Target, a bacterial DUF4258 domain-containing protein: MLKEREISEEWVWRTINNSDWENIGEDNNIHYFKSIVEHKEQVLHVVVNPHISPKKVVTVFFDRRARRQK

Starting nanobody, numbered sequentially along the chain: QWQLVESGGGLVQAGGSLRLSCTASGFTDFRGYVGWYRQTAGNEREWVAFILRGDSTDYADSVEGRFTISRDNAKNTVYLQMNSLKPEDTAVYYCAADRYEGGVDQLQEYWGQGTPVTVSS

All structures and binding outcomes described here came from computation, not from experiment.

## Trial 1: Thr57Val

Thr57Val, in CDR2, left predicted binding about the same. Threonine had only grazed target Ile24, and the similarly sized but nonpolar valine did likewise. The starting design remained the baseline.

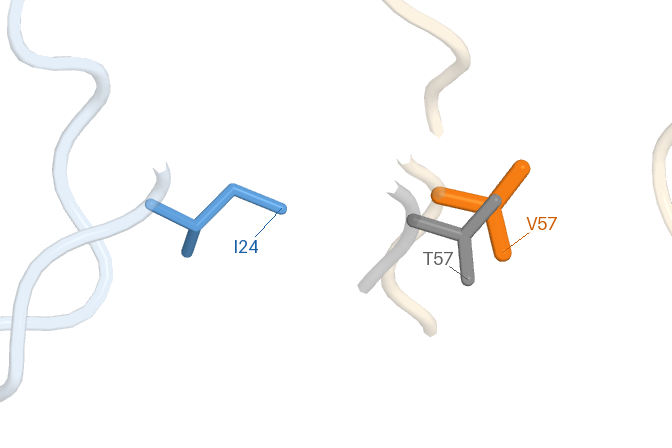
Thr57Val beside target Ile24, with the old side chain in gray, the new one in orange and the target residue in blue. Only one of the repeated predictions is pictured each time, with dashes for its possible hydrogen bonds; the description keeps to bonds found in a majority of the models.

## Trial 2: Gly102Leu

Gly102Leu, in CDR3, was predicted to improve binding and became the baseline. Glycine had made no stable contact, whereas leucine lay against target Glu9 and Trp13. The pose also shifted. Binder Tyr37 switched its hydrogen bond from the target's Pro50 backbone to Lys55, and binder Arg53 gained one to target Asn18, while binder Tyr33 and Trp47 left target Pro50 and His51, respectively. The gain could reflect the added nonpolar contact, the new pose or both.

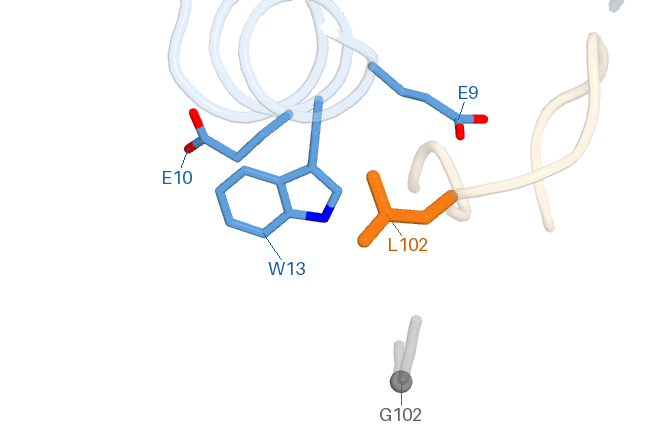
Gly102Leu with target Glu9, Glu10 and Trp13, the old binder superimposed on the new pose.

## Trial 3: Leu52Glu

With Leu52Glu, in CDR2, predicted binding was far weaker, and the edit was dropped. Leucine had nestled among target Glu22, Ile24 and Ile30. The variant could not be placed reliably, but a carboxylate would plausibly be unwelcome beside two isoleucines and another acid.

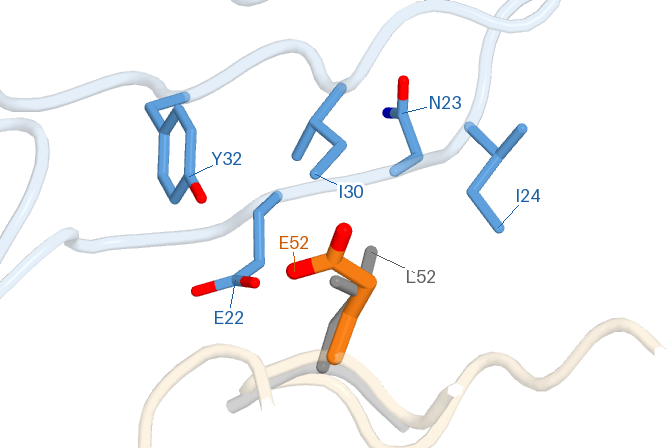
Leu52Glu with target Glu22, Ile24 and Ile30.

## Trial 4: Glu109Arg

Glu109Arg, in CDR3, made predicted affinity fall sharply and was discarded. Glutamate had formed a salt bridge with target Lys55, hydrogen-bonded to Ser53 and touched Pro54. Arginine instead set a positive charge against that lysine, which also lost its contacts with binder Tyr33 and Tyr37. Replacing attraction with repulsion was the likely cause.

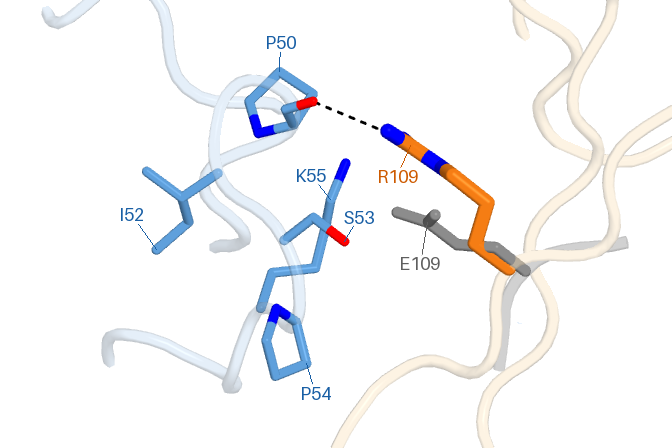
Glu109Arg with target Ser53, Pro54 and Lys55.

## Trial 5: Asp29Tyr

Asp29Tyr, in CDR1, came out level with the baseline in the prediction and was not kept. Aspartate had only brushed target Asn17 and Asn18, and the larger tyrosine found no lasting partner, suggesting a peripheral position.

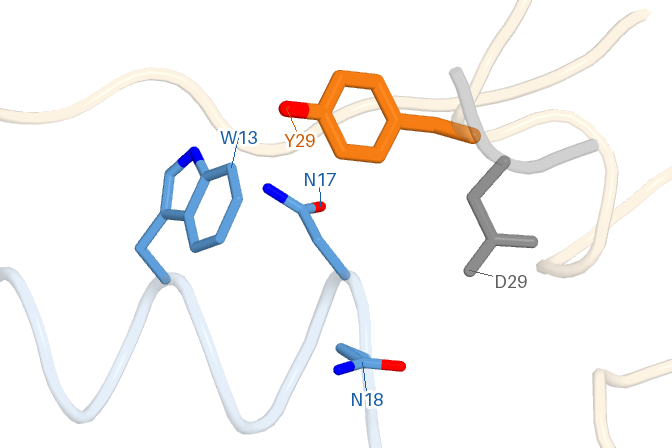
Asp29Tyr with target Trp13, Asn17 and Asn18.

## Trial 6: Tyr33Phe

Tyr33Phe, in CDR1, made little difference to predicted affinity, so the baseline stood. Both rings rested against target Ile30 and Lys55, which suggested that the tyrosine hydroxyl contributed little.

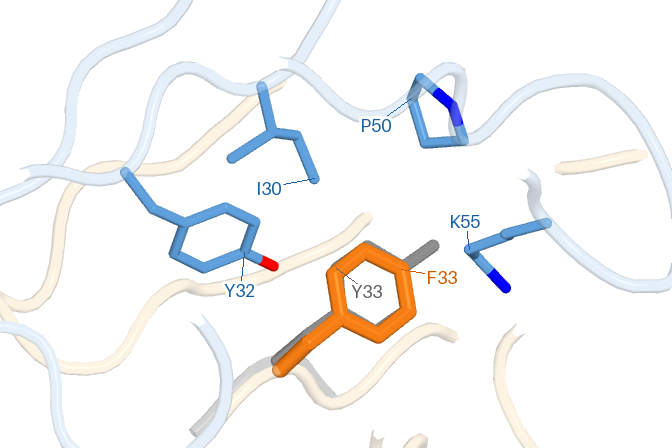
Tyr33Phe with target Ile30, Tyr32, Pro50 and Lys55.

## Trial 7: Asp105Tyr/Glu109Asp

The CDR3 pair Asp105Tyr/Glu109Asp was predicted to impair binding and was dropped. Tyrosine reached target Val12, but position 105 lost its main-chain hydrogen bond with target Val57. The shorter acid at 109 kept the salt bridge to target Lys55 while losing Ser53 and Pro54. Hydrogen bonds from binder Tyr37 and Arg53 also disappeared. The loss could not be assigned to either edit alone.

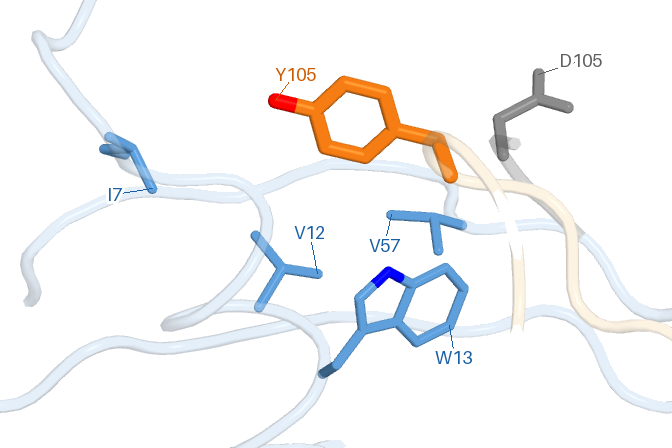
Asp105Tyr with target Val12, Trp13 and Val57.

## Trial 8: Arg53Phe

Arg53Phe, in CDR2, came out behind in the prediction and was not retained. Arginine had hydrogen-bonded to target Asn18 and, through its backbone, to target Glu22. Phenylalanine merely skimmed Glu22. The lost polar contacts probably outweighed a new contact between binder Ser56 and target Ile24.

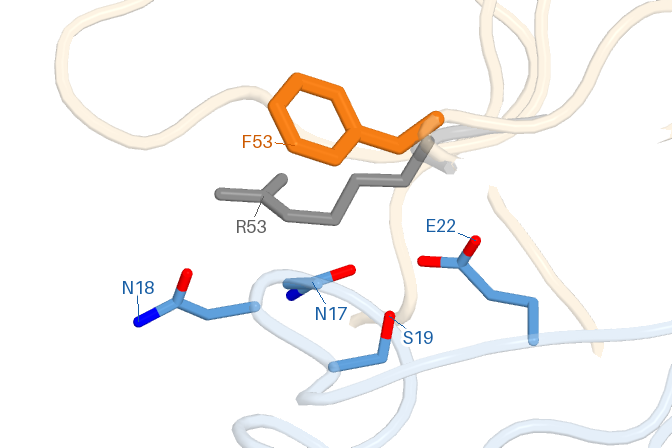
Arg53Phe with target Asn17, Asn18, Ser19 and Glu22.

## Trial 9: Asp98Ser/Gln106Glu

With Asp98Ser/Gln106Glu, both in CDR3, predicted affinity rose, and the pair joined Gly102Leu in the baseline. Position 98 stayed against target Lys55, exchanging a salt bridge for a hydrogen bond. Position 106 still touched target Pro54 and Lys56. Elsewhere, binder Trp47 regained target His51, and binder Glu109 left target Pro54. An acid near Lys56 may have been favorable, although no salt bridge appeared there and neither edit was tested alone.

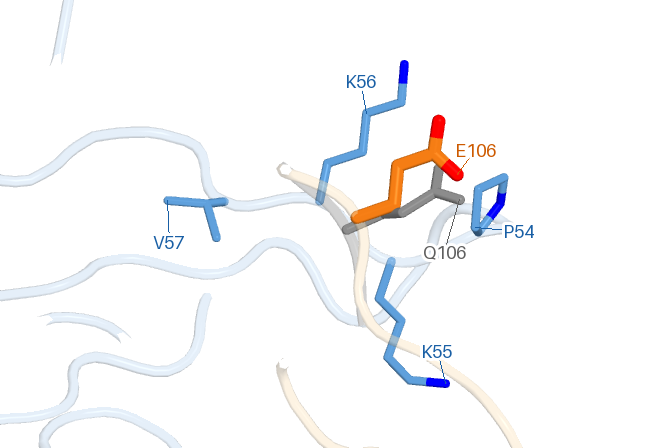
Gln106Glu with target Pro54, Lys55, Lys56 and Val57.

## Trial 10: Tyr33Trp/Gly54Lys

Tyr33Trp/Gly54Lys, spanning CDR1 and CDR2, gave much weaker predicted binding and was discarded. Tryptophan stayed on target Lys55 but lost Ile30, and binder Tyr37 lost its hydrogen bond to that lysine. Position 54 kept its backbone hydrogen bond to target Glu22 and now also leaned against it. The larger ring may have fitted poorly, or the loop may have needed glycine's flexibility; the trial did not separate these possibilities.

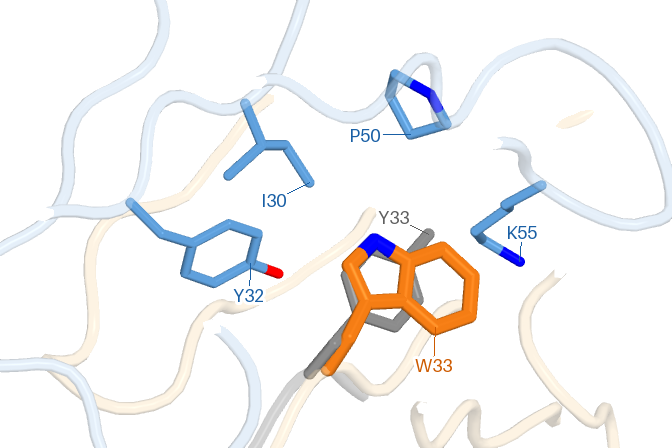
Tyr33Trp with target Ile30, Tyr32, Pro50 and Lys55.

## Trial 11: Leu52Lys

Leu52Lys was predicted to impair binding severely, leaving the baseline unchanged. Leucine had contacted target Glu22, Ile24 and Ile30, whereas the lysine variant yielded no trustworthy binding geometry. Both charges had now fared badly here, suggesting that nonpolar contact mattered more than complementing the charge of Glu22.

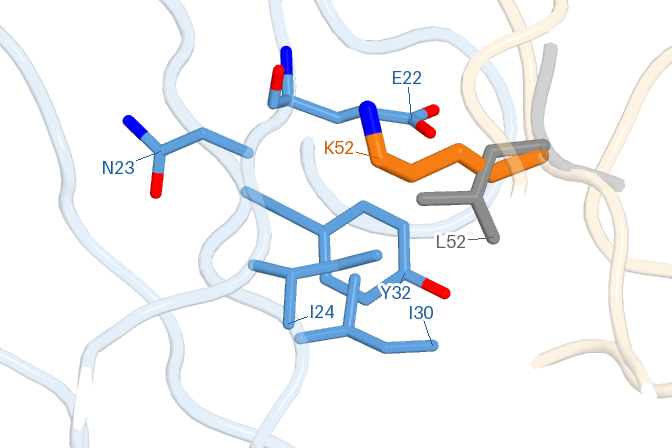
Leu52Lys with target Glu22, Ile24 and Ile30.

## Trial 12: Arg53His

Arg53His came out far behind in the prediction and was dropped. In this baseline, arginine hydrogen-bonded to target Asn18 and the Asn17 backbone. Histidine still touched Asn18 but bonded to the target's Ser19 backbone instead, and binder Leu52 lost target Ile24. Together with the phenylalanine result, this suggested that a ring could not replace arginine's long, flexible hydrogen-bond donor.

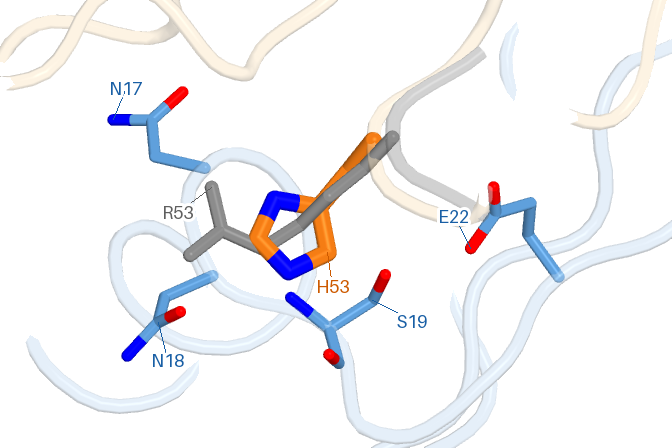
Arg53His with target Asn17, Asn18 and Ser19.

## Trial 13: Val104Gly

After Val104Gly, in CDR3, predicted binding was stronger, and the edit was carried forward. Valine had lacked a stable partner, while glycine formed a backbone hydrogen bond to target Glu9. In exchange, binder Gly103 lost its own bond to Glu9, and binder Leu102 left target Glu9 and Trp13. Glycine may have let the loop settle with less strain, since the contacts alone did not explain the gain.

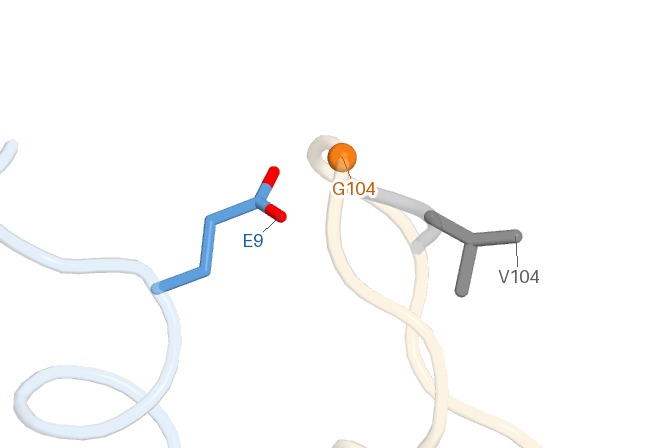
Val104Gly with target Glu9.

## Trial 14: Tyr33Pro

With Tyr33Pro, predicted affinity fell, so tyrosine was retained. Proline kept target Ile30 and added Glu22 and Tyr32, but gave up Lys55. Binder Tyr37 also lost its hydrogen bond to that lysine, and several CDR2 contacts rearranged. Given the tolerance for phenylalanine, a six-membered aromatic ring spanning Ile30 and Lys55 appeared to suit this position.

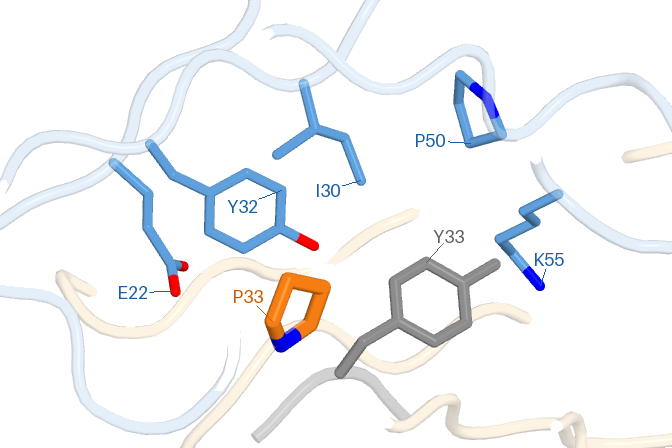
Tyr33Pro with target Glu22, Ile30, Tyr32 and Lys55.

## Trial 15: Glu109Leu

Glu109Leu weakened predicted binding and was not kept. Leucine touched target Lys55 but could not form the salt bridge. Binder Gly104 lost its bond to target Glu9, although binder Leu102 returned to target Glu9 and Trp13. As with arginine, the result pointed to the value of a negative charge at 109.

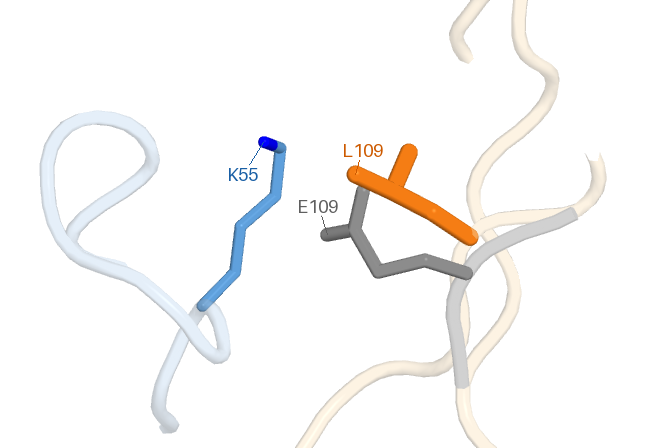
Glu109Leu with target Lys55.

## Trial 16: Tyr100Ala

Tyr100Ala, in CDR3, came out behind the baseline in the prediction and was discarded. Tyrosine had covered Val12, Trp13 and Ile16 on the target's helix and Val57 on a strand. Alanine still touched Trp13 and Ile16 but lost both valines and the backbone hydrogen bond to Trp13. A methyl group probably left this hydrophobic patch underfilled.

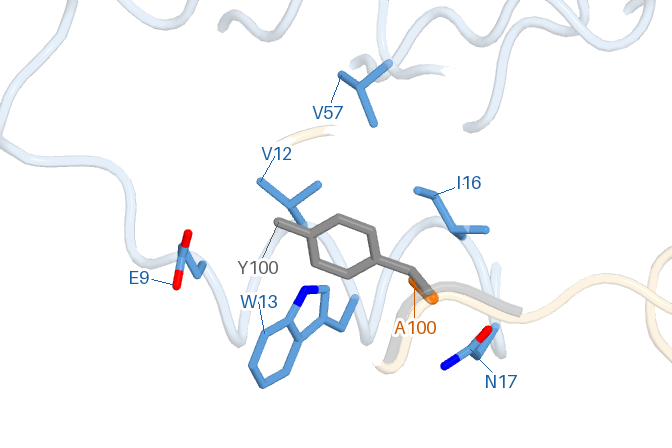
Tyr100Ala with target Val12, Trp13, Ile16, Asn17 and Val57.

## Trial 17: Leu52Trp

Leu52Trp caused a large fall in predicted affinity, and the baseline stood. Tryptophan kept leucine's contacts with target Glu22 and Ile30 and added Ile24. In CDR3, Arg99 left target Asn17, the bond to target Glu9 passed from Gly104 to Gly103, and Leu102 regained its contacts. These changes did not readily explain so large a loss, though the bulky ring may have disturbed the overall fit.

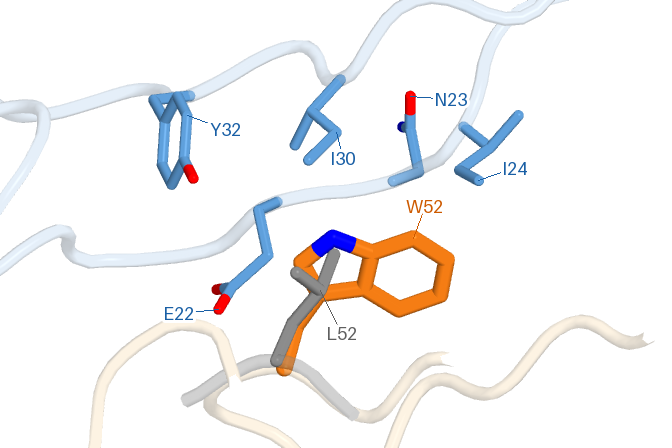
Leu52Trp with target Glu22, Ile24 and Ile30.

## The resulting design

The best design came from trial 13 and carried Asp98Ser/Gly102Leu/Val104Gly/Gln106Glu. Its predicted binding was far stronger than that of the starting nanobody, and its interface was modelled with confidence.

Final sequence: QWQLVESGGGLVQAGGSLRLSCTASGFTDFRGYVGWYRQTAGNEREWVAFILRGDSTDYADSVEGRFTISRDNAKNTVYLQMNSLKPEDTAVYYCAASRYELGGDELQEYWGQGTPVTVSS

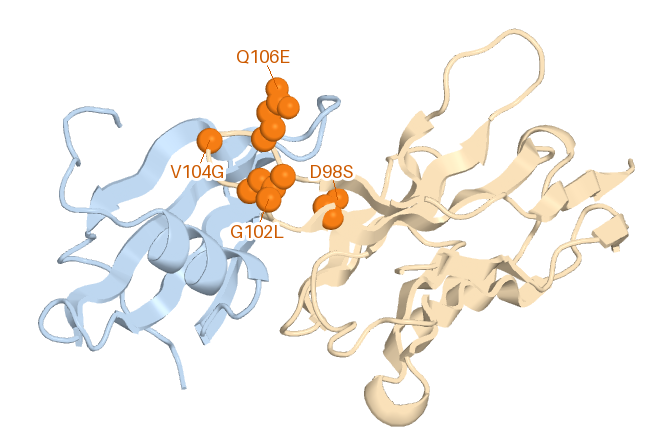
The whole final complex, with the target in pale blue, the binder in pale orange and the side chains that differ from the start as orange spheres.

## What the predictions favored

Around target Lys55, the predictions favored an acid at binder position 109 and tyrosine or phenylalanine at 33, supported by hydrogen bonds from Tyr37 and Ser98. Serine at 98 was shown to help only in combination with glutamate at 106. In CDR2, they favored a medium-sized nonpolar leucine at 52, against target Glu22 and Ile30, and arginine at 53, reaching target Asn17 and Asn18.

In CDR3, they favored tyrosine's large ring at 100 over the target's hydrophobic helix face, glycine at 104 and leucine at 102, although that leucine ended without a steady contact. Binder Asp105 and Leu107 paired their backbones with target Val57 and Lys55, but neither was tested alone.

The changes to avoid, according to the predictions, were charge or extra bulk at 52, rings at 53, proline at 33, truncation at 100, and a nonpolar or especially a positive residue at 109. Tyr33Trp/Gly54Lys and Asp105Tyr/Glu109Asp were disfavored as pairs.